# Side-chain replacements in an antibody Fv against a heavy-metal-associated domain

The target, a heavy-metal-associated domain-containing protein from an uncultured Duncaniella species: MTFKVSGMACVHCRNRVADAVSKVCGVESADVDLGKATLTVSGDMDSDAVMEAVRVAGYEIEPVEPA

The starting antibody Fv: VH: QVQLVQSGAEVKKPGSSVKVSCKASGGTLRNSLVSWVRQAPGQGLEWMGWIIIAFGSRNYAQKFQGRVIITADESSNTAYMELNSLKSEDTAVYYCAKKELGLGTGGHISFNIALDIWGQGTMVTVSS VL: DIVLTQTPLSLPVSLGDQASISCRSSQSLLITEGNNRLHWYLQKPGQSPKLLIYKASNRASGVPDRFSGSGSGTDFTLKISRVEAEDLGVYFCSQGNYNTPITFGAGTKLELK

Computed backbone of the complex, before any changes:
Amino acid sequence: MTFKVSGMACVHCRNRVADAVSKVCGVESADVDLGKATLTVSGDMDSDAVMEAVRVAGYEIEPVEPA
Amino acid sequence: QVQLVQSGAEVKKPGSSVKVSCKASGGTLRNSLVSWVRQAPGQGLEWMGWIIIAFGSRNYAQKFQGRVIITADESSNTAYMELNSLKSEDTAVYYCAKKELGLGTGGHISFNIALDIWGQGTMVTVSS
Amino acid sequence: DIVLTQTPLSLPVSLGDQASISCRSSQSLLITEGNNRLHWYLQKPGQSPKLLIYKASNRASGVPDRFSGSGSGTDFTLKISRVEAEDLGVYFCSQGNYNTPITFGAGTKLELK
């Protein structure tokens, strides 16, 4: 699953997003790309739970439409 | 390469506390998950908890919740595990071990924990 | 908690034998794309555990190619093609991620007959 994440300006933002998604049940790995402002999450998890965790951490997030 | 050196053996009485240190050299602990694992004599491995310094987060095994405190001092590059209210069943070798988080280029973080560097262990004996 | 069951618990061998150790998980350890979150450690007598195999089949740095890991989902195997004296000790399988407890198998002692 890939998401667009707004407001990630630095390494600290990446760490906060990574920490937030690490607590979501079923998440196995994350790729946070500061350059593309994207979050890609792998695992067996609810996408709404991922987005809520990121929003609680203080960032705007929306899904990227599947190719 | 990163090395983890732990504090020396301790003999403790029941009801007391122990604090084991784990100092890293050859790299920073900030970008690592540092886990504490113990092994009672003749027994297997038992996970106690971990700390991620860069995230400011901790996780404790339920068995030790309320008795274990895992901390770190980034300036001395040292992690600590404190175990309170010691019982004879806490007699064990206590290991620190680490996983690198992959916080470098690419931003890929695997939440899959393989502990690739281990300290030498610290024997803690709890006896009256 | 995810339970890891190792068999056998004791594996007597002669030097030069092939050895095979099993680890069965109470839940699937399969990540997408064929990755499995199962690791193997070797603890030699009097030493700390050392990572041997990560993600089911990848040898850690410095691990000889006589060690191989295989399996997927719930069933995993560690094989040693020709046992040497330095391979004796206790083998543990392990799993964990950041939101679940780390768990270990009970261990398999590889020992001389």
């Amino acid at each position: 699953m890939t998401f667009k994440v707004s407001g990630m300006a630095c390494v600290h933002c990446r760490n906060r997003v990574a920490d937030a998604v690490s607590k979501v049940c079923g998440v196995e790995s994350a790729d946070v790309d500061l350059g593309k402002a994207t979050l890609t999450v792998s695992g067996d998890m609810d996408s709404d739970a991922v987005m809520e965790a990121v929003r609680v951490a203080g960032y705007e997030i929306e899904p990227v439409e599947p190719a | 390469q990163v090395q983890l050196v732990q504090s020396g053996a301790e003999v403790k009485k029941p009801g007391s506390s122990v604090k084991v240190s784990c100092k890293a050299s050859g790299g920073t602990l900030r970008n690592s998950l540092v886990s504490w694992v113990r092994q009672a004599p003749g027994q297997g491995l038992e996970w106690m908890g971990w700390i991620i310094i860069a995230f400011g987060s901790r996780n404790y095994a339920q068995k030790f919740q309320g008795r274990v405190i895992i901390t770190a001092d980034e300036s001395s590059n040292t992690a600590y595990m404190e175990l309170n209210s010691l019982k004879s069943e806490d007699t064990a070798v206590y290991y620190c071990a680490k996983k690198e988080l992959g916080l470098g280029t690419g931003g890929h973080i695997s939440f899959n924990i393989a502990l690739d560097i281990w300290g030498q262990g610290t024997m803690v004996t709890v006896s009256s | 908690d995810i339970v890891l069951t190792q068999t056998p618990l004791s594996l007597p061998v002669s030097l030069g034998d092939q050895a095979s150790i099993s680890c069965r998980s109470s839940q699937s350890l399969l990540i997408t794309e064929g990755n499995n979150r199962l690791h193997w450690y070797l603890q030699k007598p009097g030493q700390s555990p050392k990572l041997l195999i990560y993600k089911a089949s990848n040898r850690a740095s410095g691990v000889p190619d006589r060690f191989s890991g295989s399996g997927s989902g719930t069933d995993f195997t560690l094989k040693i093609s020709r046992v040497e004296a330095e391979d004796l000790g206790v083998y543990f399988c392990s799993q964990g991620n950041y939101n679940t407890p780390i768990t270990f198998g009970a261990g398999t002692k590889l020992e001389l007959k």

The site ran from a target helix (His12 to Lys23) through a loop into a strand (Glu28 to Asp31), and included Thr40 to Asp44 nearby. Heavy-chain CDR-H3 lay along the strand, CDR-H2 met the helix, and the light-chain loops reached Ser22 to Glu28. Numbering is sequential along each chain, not an antibody scheme.

All structures and changes in binding were predicted, not measured. Each mutant was compared with the parent sequence, meaning the best design up to that point.

Mutant 1. The replacements were heavy-chain Ile109 to Glu and Phe111 to Leu, in CDR-H3. Ile109 had made a backbone hydrogen bond with target Ala30; Phe111 had made one with Glu28 and packed against Val21, Ser22 and Val27 through Ala30. In this model, the pair appeared to worsen binding. No reliable pose emerged, and Leu may have underfilled the ring's space.

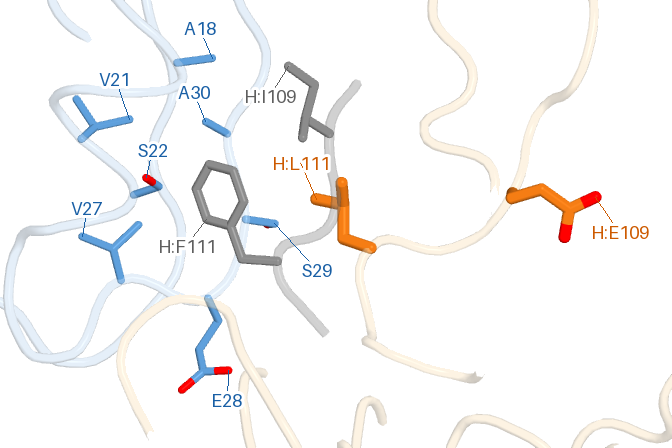
Heavy-chain Ile109 to Glu and Phe111 to Leu, overlaid on the parent pose near target Val21 and Ala30, with old side chains gray, new ones orange and target residues blue. Only one of the repeated predictions is pictured each time, with dashes for its possible hydrogen bonds; the text counts only contacts that most of the models share.

Mutant 2. Heavy-chain Ser57 to Asp altered a CDR-H2 residue that had grazed target Asp19. With this replacement, contact with the target was expected to weaken. The pose was uncertain, but repulsion between neighboring carboxylates was a plausible cause.

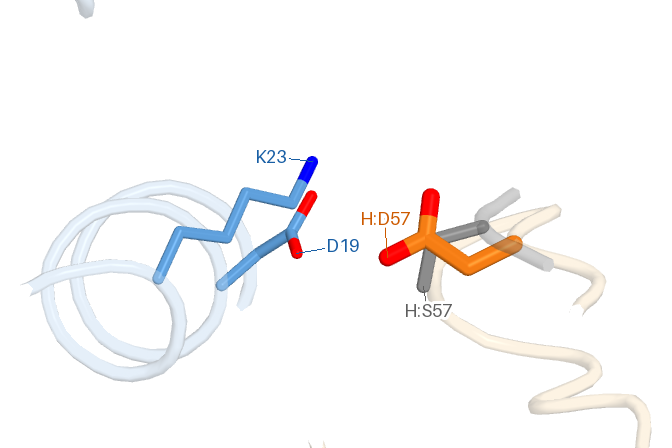
Heavy-chain Ser57 to Asp, with target Asp19 and Lys23.

Mutant 3. This combined heavy-chain Phe55 to Tyr, Gly106 to Asn and Gly107 to Leu. Phe55 had rested on target Asn15 and Asp19, Gly106 had brushed Asp31 and Val32, and Gly107 had hydrogen-bonded to Val32, backbone to backbone. In silico, affinity fell. The complex was not confidently modelled; losing both glycines may have restricted the loop.

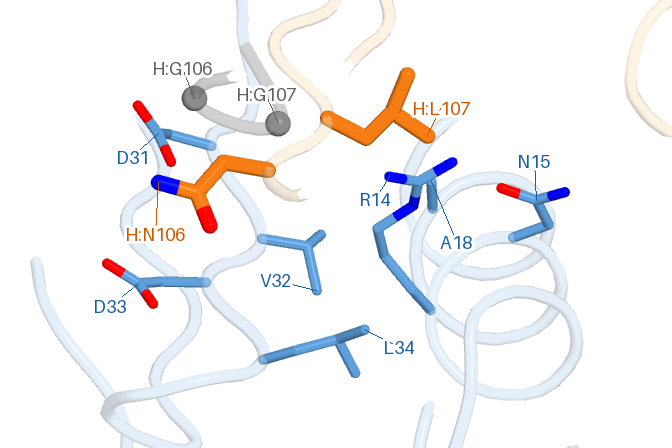
Heavy-chain Gly106 to Asn and Gly107 to Leu, near target Arg14, Asp31 and Val32.

Mutant 4. Heavy-chain Ser57 to Trp and Gly107 to Ile added bulk at residues that had met target Asp19 and Val32, respectively. The predicted interaction was weaker than the parent's. No dependable pose was found, and either side chain might have crowded the interface.

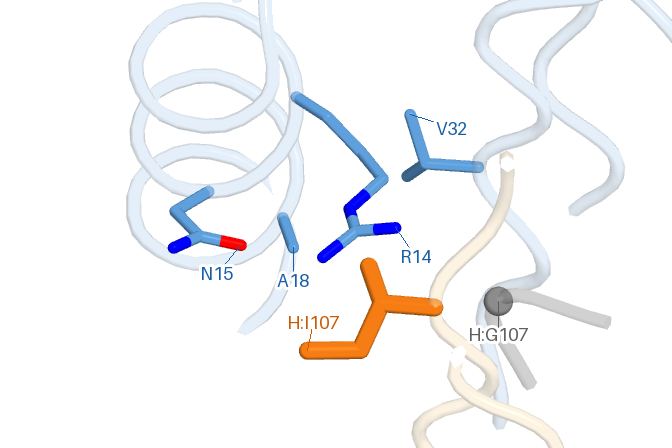
Heavy-chain Gly107 to Ile, near target Arg14 and Val32.

Mutant 5. Light-chain Ile31 to Leu changed a CDR-L1 residue packed against target Glu28. In this model, binding improved, and the mutant became the parent. Leu kept that packing, while light-chain Thr32 gained a backbone hydrogen bond to Glu28 and packed against Glu28 and Asp44. Moving the side-chain branch away from the backbone probably let the loop settle closer.

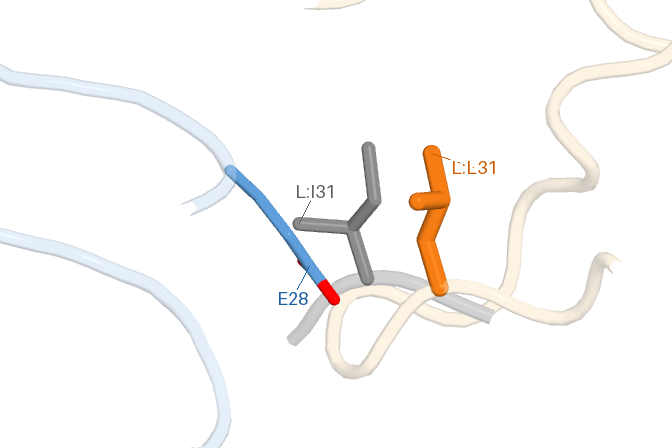
Light-chain Ile31 to Leu, with target Glu28.

Mutant 6. Heavy-chain Gly107 to Pro and Phe111 to Ile changed residues hydrogen-bonded to the backbone of target Val32 and Glu28, respectively. Contact was expected to weaken greatly, and no trustworthy pose remained. Proline has no amide hydrogen to donate and Ile has no flat ring, so either could have contributed.

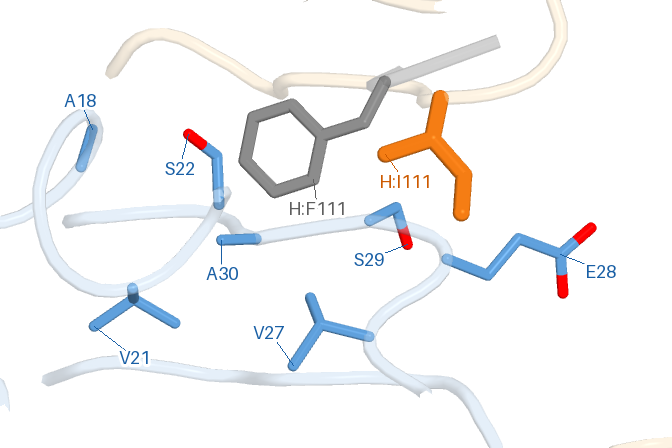
Heavy-chain Phe111 to Ile, near target Val21, Val27 and Ala30.

Mutant 7. The replacements were heavy-chain Ser57 to Tyr and Phe111 to Trp. In this parent, Ser57 hydrogen-bonded to target Asp19, and Phe111 still lay between helix and strand. In silico, affinity dropped sharply. The binder could not be placed reliably, perhaps because one or both rings were too large.

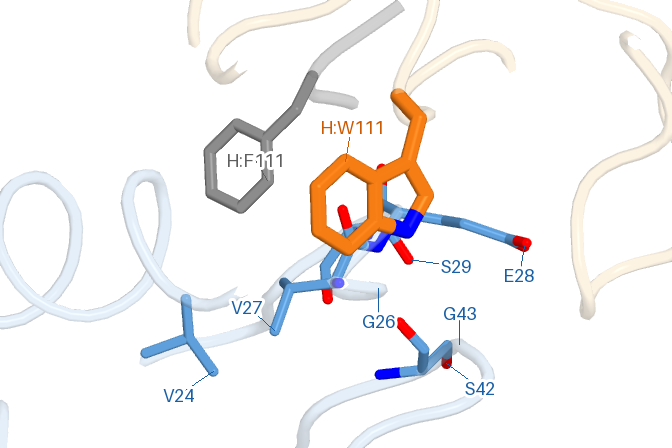
Heavy-chain Phe111 to Trp, overlaid on the parent pose near target Val27, Glu28 and Ser29.

Mutant 8. Heavy-chain Phe55 to Ser accompanied Gly107 to Asn. Phe55 had covered target Asn15, Ala18 and Asp19, and Gly107 had bonded to the Val32 backbone. The predicted interaction was far weaker than the parent's, with no clear pose. Ser probably left the helix uncovered, though Asn may also have disturbed CDR-H3.

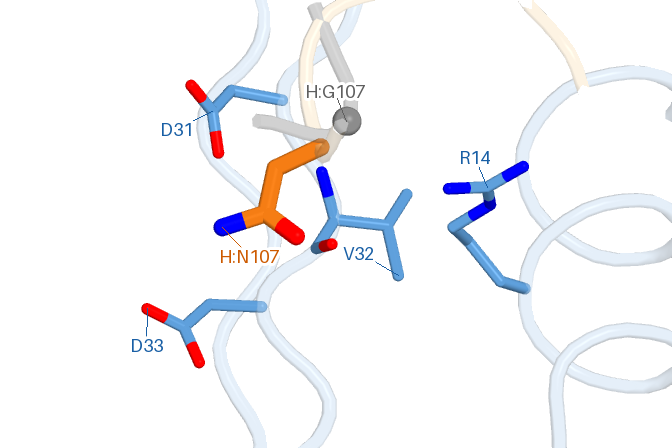
Heavy-chain Gly107 to Asn, near target Arg14, Asp31 and Val32.

Mutant 9. This joined heavy-chain Leu103 to Ser and Ser110 to Thr with light-chain Leu31 to Lys. Leu103 had packed against target Arg14 and bonded to it through the backbone, Ser110 had skimmed Glu28 and Ser29, and Leu31 had rested on Glu28. In this model, binding appeared much worse. Without a credible pose, the cause was unclear; placing Lys near Glu28 did not rescue the combination.

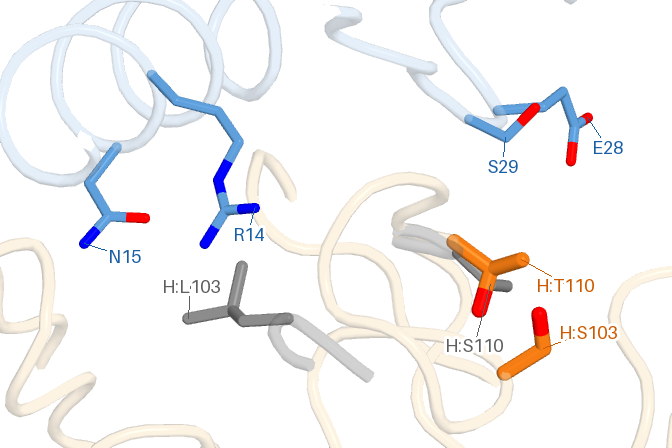
Heavy-chain Leu103 to Ser and Ser110 to Thr, with target Arg14, Asn15, Glu28 and Ser29.

Mutant 10. Heavy-chain His108 to Leu was paired with light-chain Thr32 to Asn. His108 had hydrogen-bonded to and packed on target Asp31; Thr32 had done likewise with Glu28, also touching Gly43 and Asp44. Contact was expected to weaken markedly, and the pose was unresolved. Leu cannot form side-chain hydrogen bonds, and Asn may not have reproduced Thr's fit.

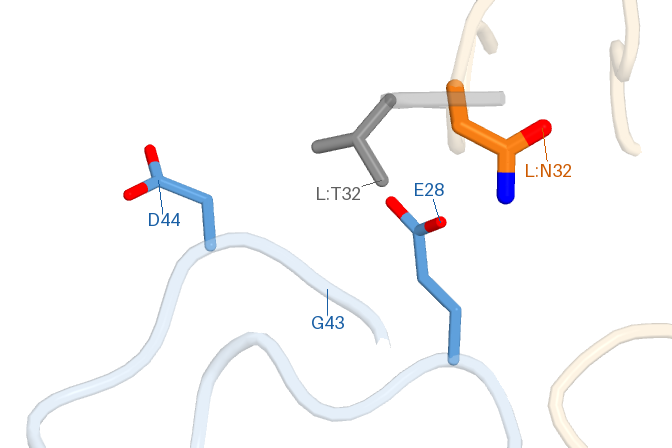
Light-chain Thr32 to Asn, overlaid on the parent pose with target Glu28, Gly43 and Asp44.

Mutant 11. The replacements were heavy-chain Asn31 to Asp, at a CDR-H1 position without steady target contact, and His108 to Arg, at the partner of target Asp31. In silico, affinity rose, and both were carried forward. Arg108 hydrogen-bonded to target Ser29 and Ser42 and packed on Ser29 and Asp31. The new Asp made no lasting contact, and heavy-chain Leu103 lost its packing on target Arg14. Arg's reach and charge plausibly suited this acidic strand, but its effect was not isolated.

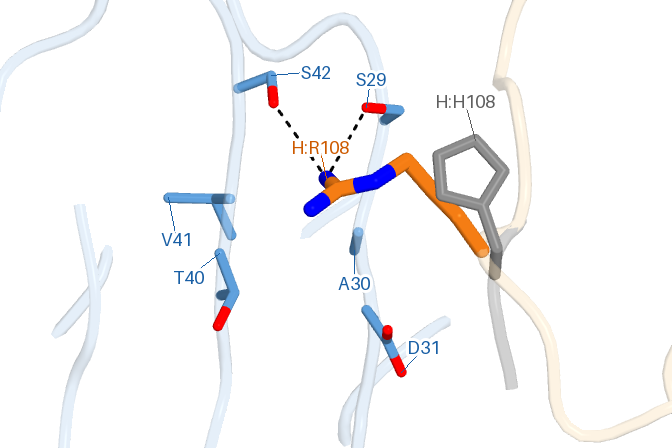
Heavy-chain His108 to Arg, near target Ser29, Asp31 and Ser42.

Mutant 12. Heavy-chain Phe111 to Ile, now alone, removed the ring lying against target Val21, Ser22 and Val27 through Ala30. The predicted interaction was far weaker than the parent's, and no reliable pose was obtained. Since Ile is also hydrophobic, the ring's size and shape probably mattered.

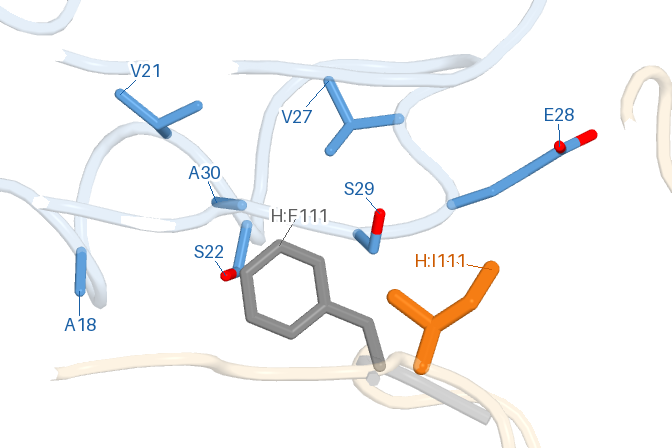
Heavy-chain Phe111 to Ile, near target Val21, Ser22 and Val27.

Mutant 13. Heavy-chain Leu103 to Gly came with light-chain Tyr98 to Phe. Leu103 had made a backbone hydrogen bond to target Arg14, and Tyr98 had packed on Ser22. In this model, binding improved, giving a new parent. Gly103 only grazed Arg14, but heavy-chain Gly107 gained a backbone bond to it. Phe98 kept the Ser22 packing, suggesting that the hydroxyl was dispensable.

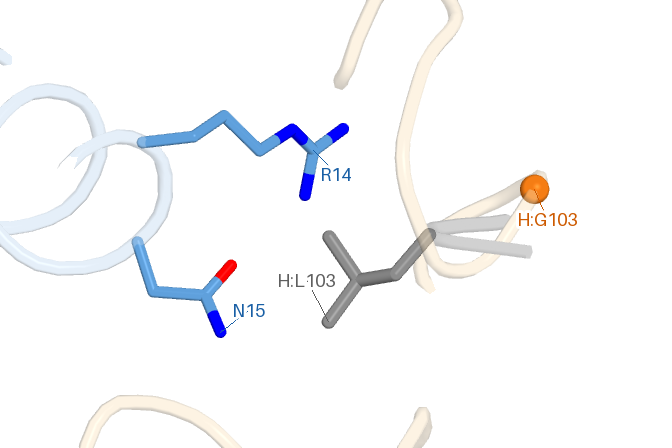
Heavy-chain Leu103 to Gly, with target Arg14 and Asn15.

Mutant 14. This combined heavy-chain Ala54 to Tyr and Phe55 to Gly with light-chain Phe98 to Ile. Ala54 had bonded through its backbone to target Asn15, Phe55 had covered Asn15, Ala18 and Asp19, and Phe98 had rested on Ser22. Contact was expected to weaken severely. No convincing pose survived, possibly because both existing rings were taken off the helix.

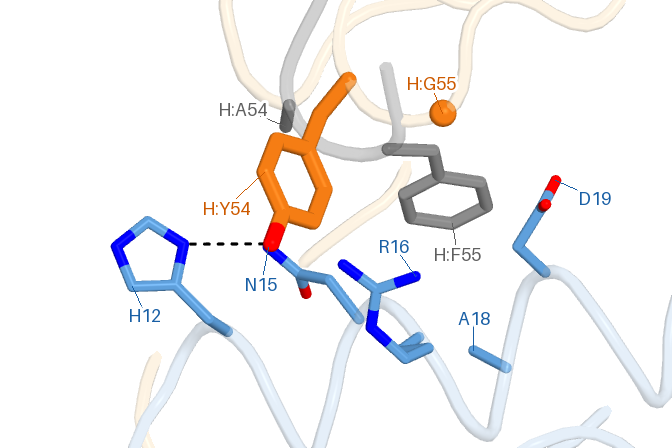
Heavy-chain Ala54 to Tyr and Phe55 to Gly, near target Asn15, Ala18 and Asp19.

Mutant 15. Heavy-chain Arg58 to Glu changed a residue without steady target contact, while Gly103 to Leu restored the original residue where Gly had brushed target Arg14. In silico, affinity increased, and both were kept. Glu58 made no stable contact, Leu103 lightly touched Arg14 and Asn15, and heavy-chain Gly107 lost its Arg14 bond. These contacts did not explain the gain.

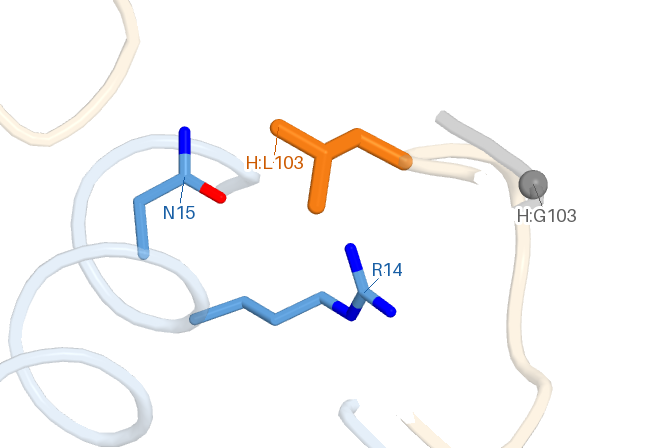
Heavy-chain Gly103 to Leu, with target Arg14 and Asn15.

Mutant 16. The replacements were heavy-chain Phe55 to Trp and Gly107 to Pro. Phe55 had packed on target Asn15, Ala18 and Asp19, while Gly107 by now only skimmed Ala30 and Asp31. The predicted interaction was weaker than the parent's. Yet Trp covered the same residues, and Pro packed on Asp31 and made a backbone bond to Arg14. The contacts left the loss unexplained.

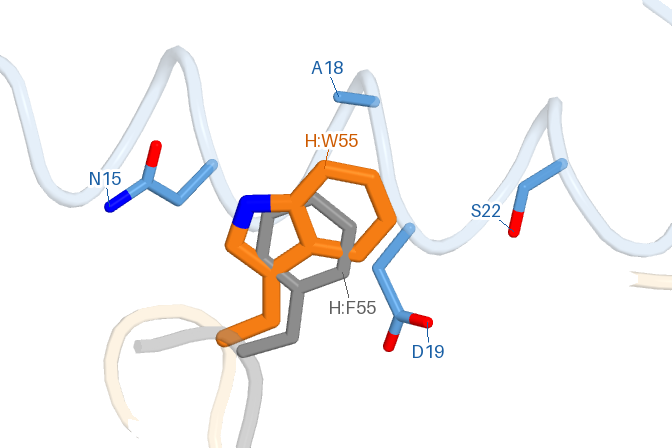
Heavy-chain Phe55 to Trp, with target Asn15, Ala18, Asp19 and Ser22.

Mutant 17. Heavy-chain Gly102 to Asn joined light-chain Asn35 to Ser and Asn97 to Ser. Only Asn97 had touched the target, lightly, at Val27. In this model, binding improved, and all three entered the parent. None of the new residues held a steady contact, but light-chain Asn99 gained hydrogen bonds to the backbone of target Ser22 and Val27. The benefit was probably indirect, through the positioning of CDR-L3.

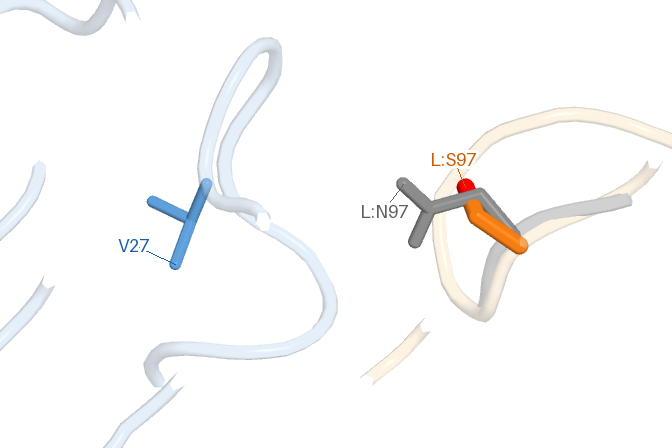
Light-chain Asn97 to Ser, with target Val27.

Mutant 18. Light-chain Leu31 to Phe enlarged a residue packed against target Glu28. Contact was expected to weaken, so the parent stood. Phe still packed there, but light-chain Glu33 now lay close to Glu28. The ring may have shifted the loop and brought these like charges together.

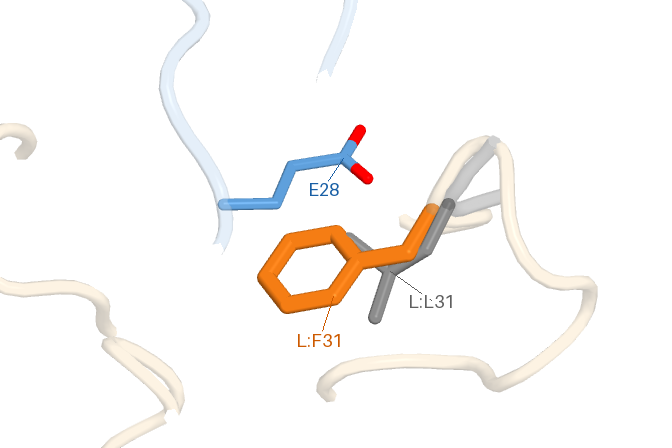
Light-chain Leu31 to Phe, with target Glu28.

The best design overall was mutant 17, predicted to bind far better than the starting Fv, with a confidently modelled interface. It carried heavy-chain Asp31, Glu58, Asn102 and Arg108, and light-chain Leu31, Ser35, Ser97 and Phe98.

Its sequence: VH: QVQLVQSGAEVKKPGSSVKVSCKASGGTLRDSLVSWVRQAPGQGLEWMGWIIIAFGSENYAQKFQGRVIITADESSNTAYMELNSLKSEDTAVYYCAKKELNLGTGGRISFNIALDIWGQGTMVTVSS VL: DIVLTQTPLSLPVSLGDQASISCRSSQSLLLTEGSNRLHWYLQKPGQSPKLLIYKASNRASGVPDRFSGSGSGTDFTLKISRVEAEDLGVYFCSQGSFNTPITFGAGTKLELK

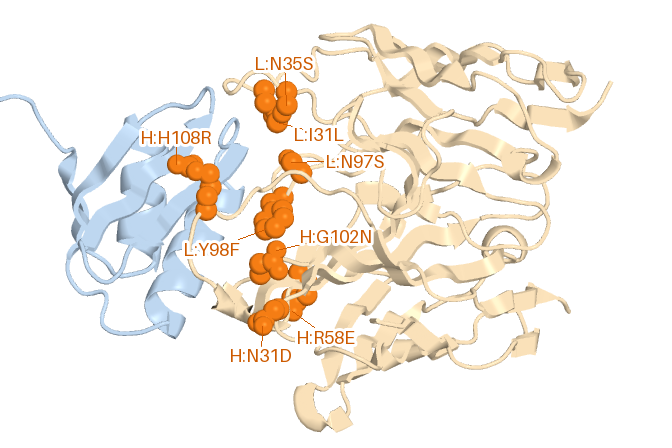
The final complex, with the target pale blue, the binder pale orange and side chains differing from the start as orange spheres.

The predictions favored Phe at heavy-chain 111, between the target's helix and strand, with backbone pairing from heavy-chain 109 and 111 to target Ala30 and Glu28. Along the helix, they favored Phe at heavy-chain 55 and light-chain 98, and a small hydrogen-bonding Ser at heavy-chain 57 facing target Asp19. The preferred design also placed heavy-chain Arg108 over target Ser29 and Asp31, light-chain Leu31 and Thr32 against Glu28, and light-chain Asn99 against the backbone from Ser22 to Val27.

The predictions argued against acidic side chains near target Asp19 or Glu28, Ile at heavy-chain 111 and Phe at light-chain 31. Every mutant that replaced heavy-chain Phe55 or Gly107 also fared worse, although always alongside other replacements, so the case for keeping those residues was less certain.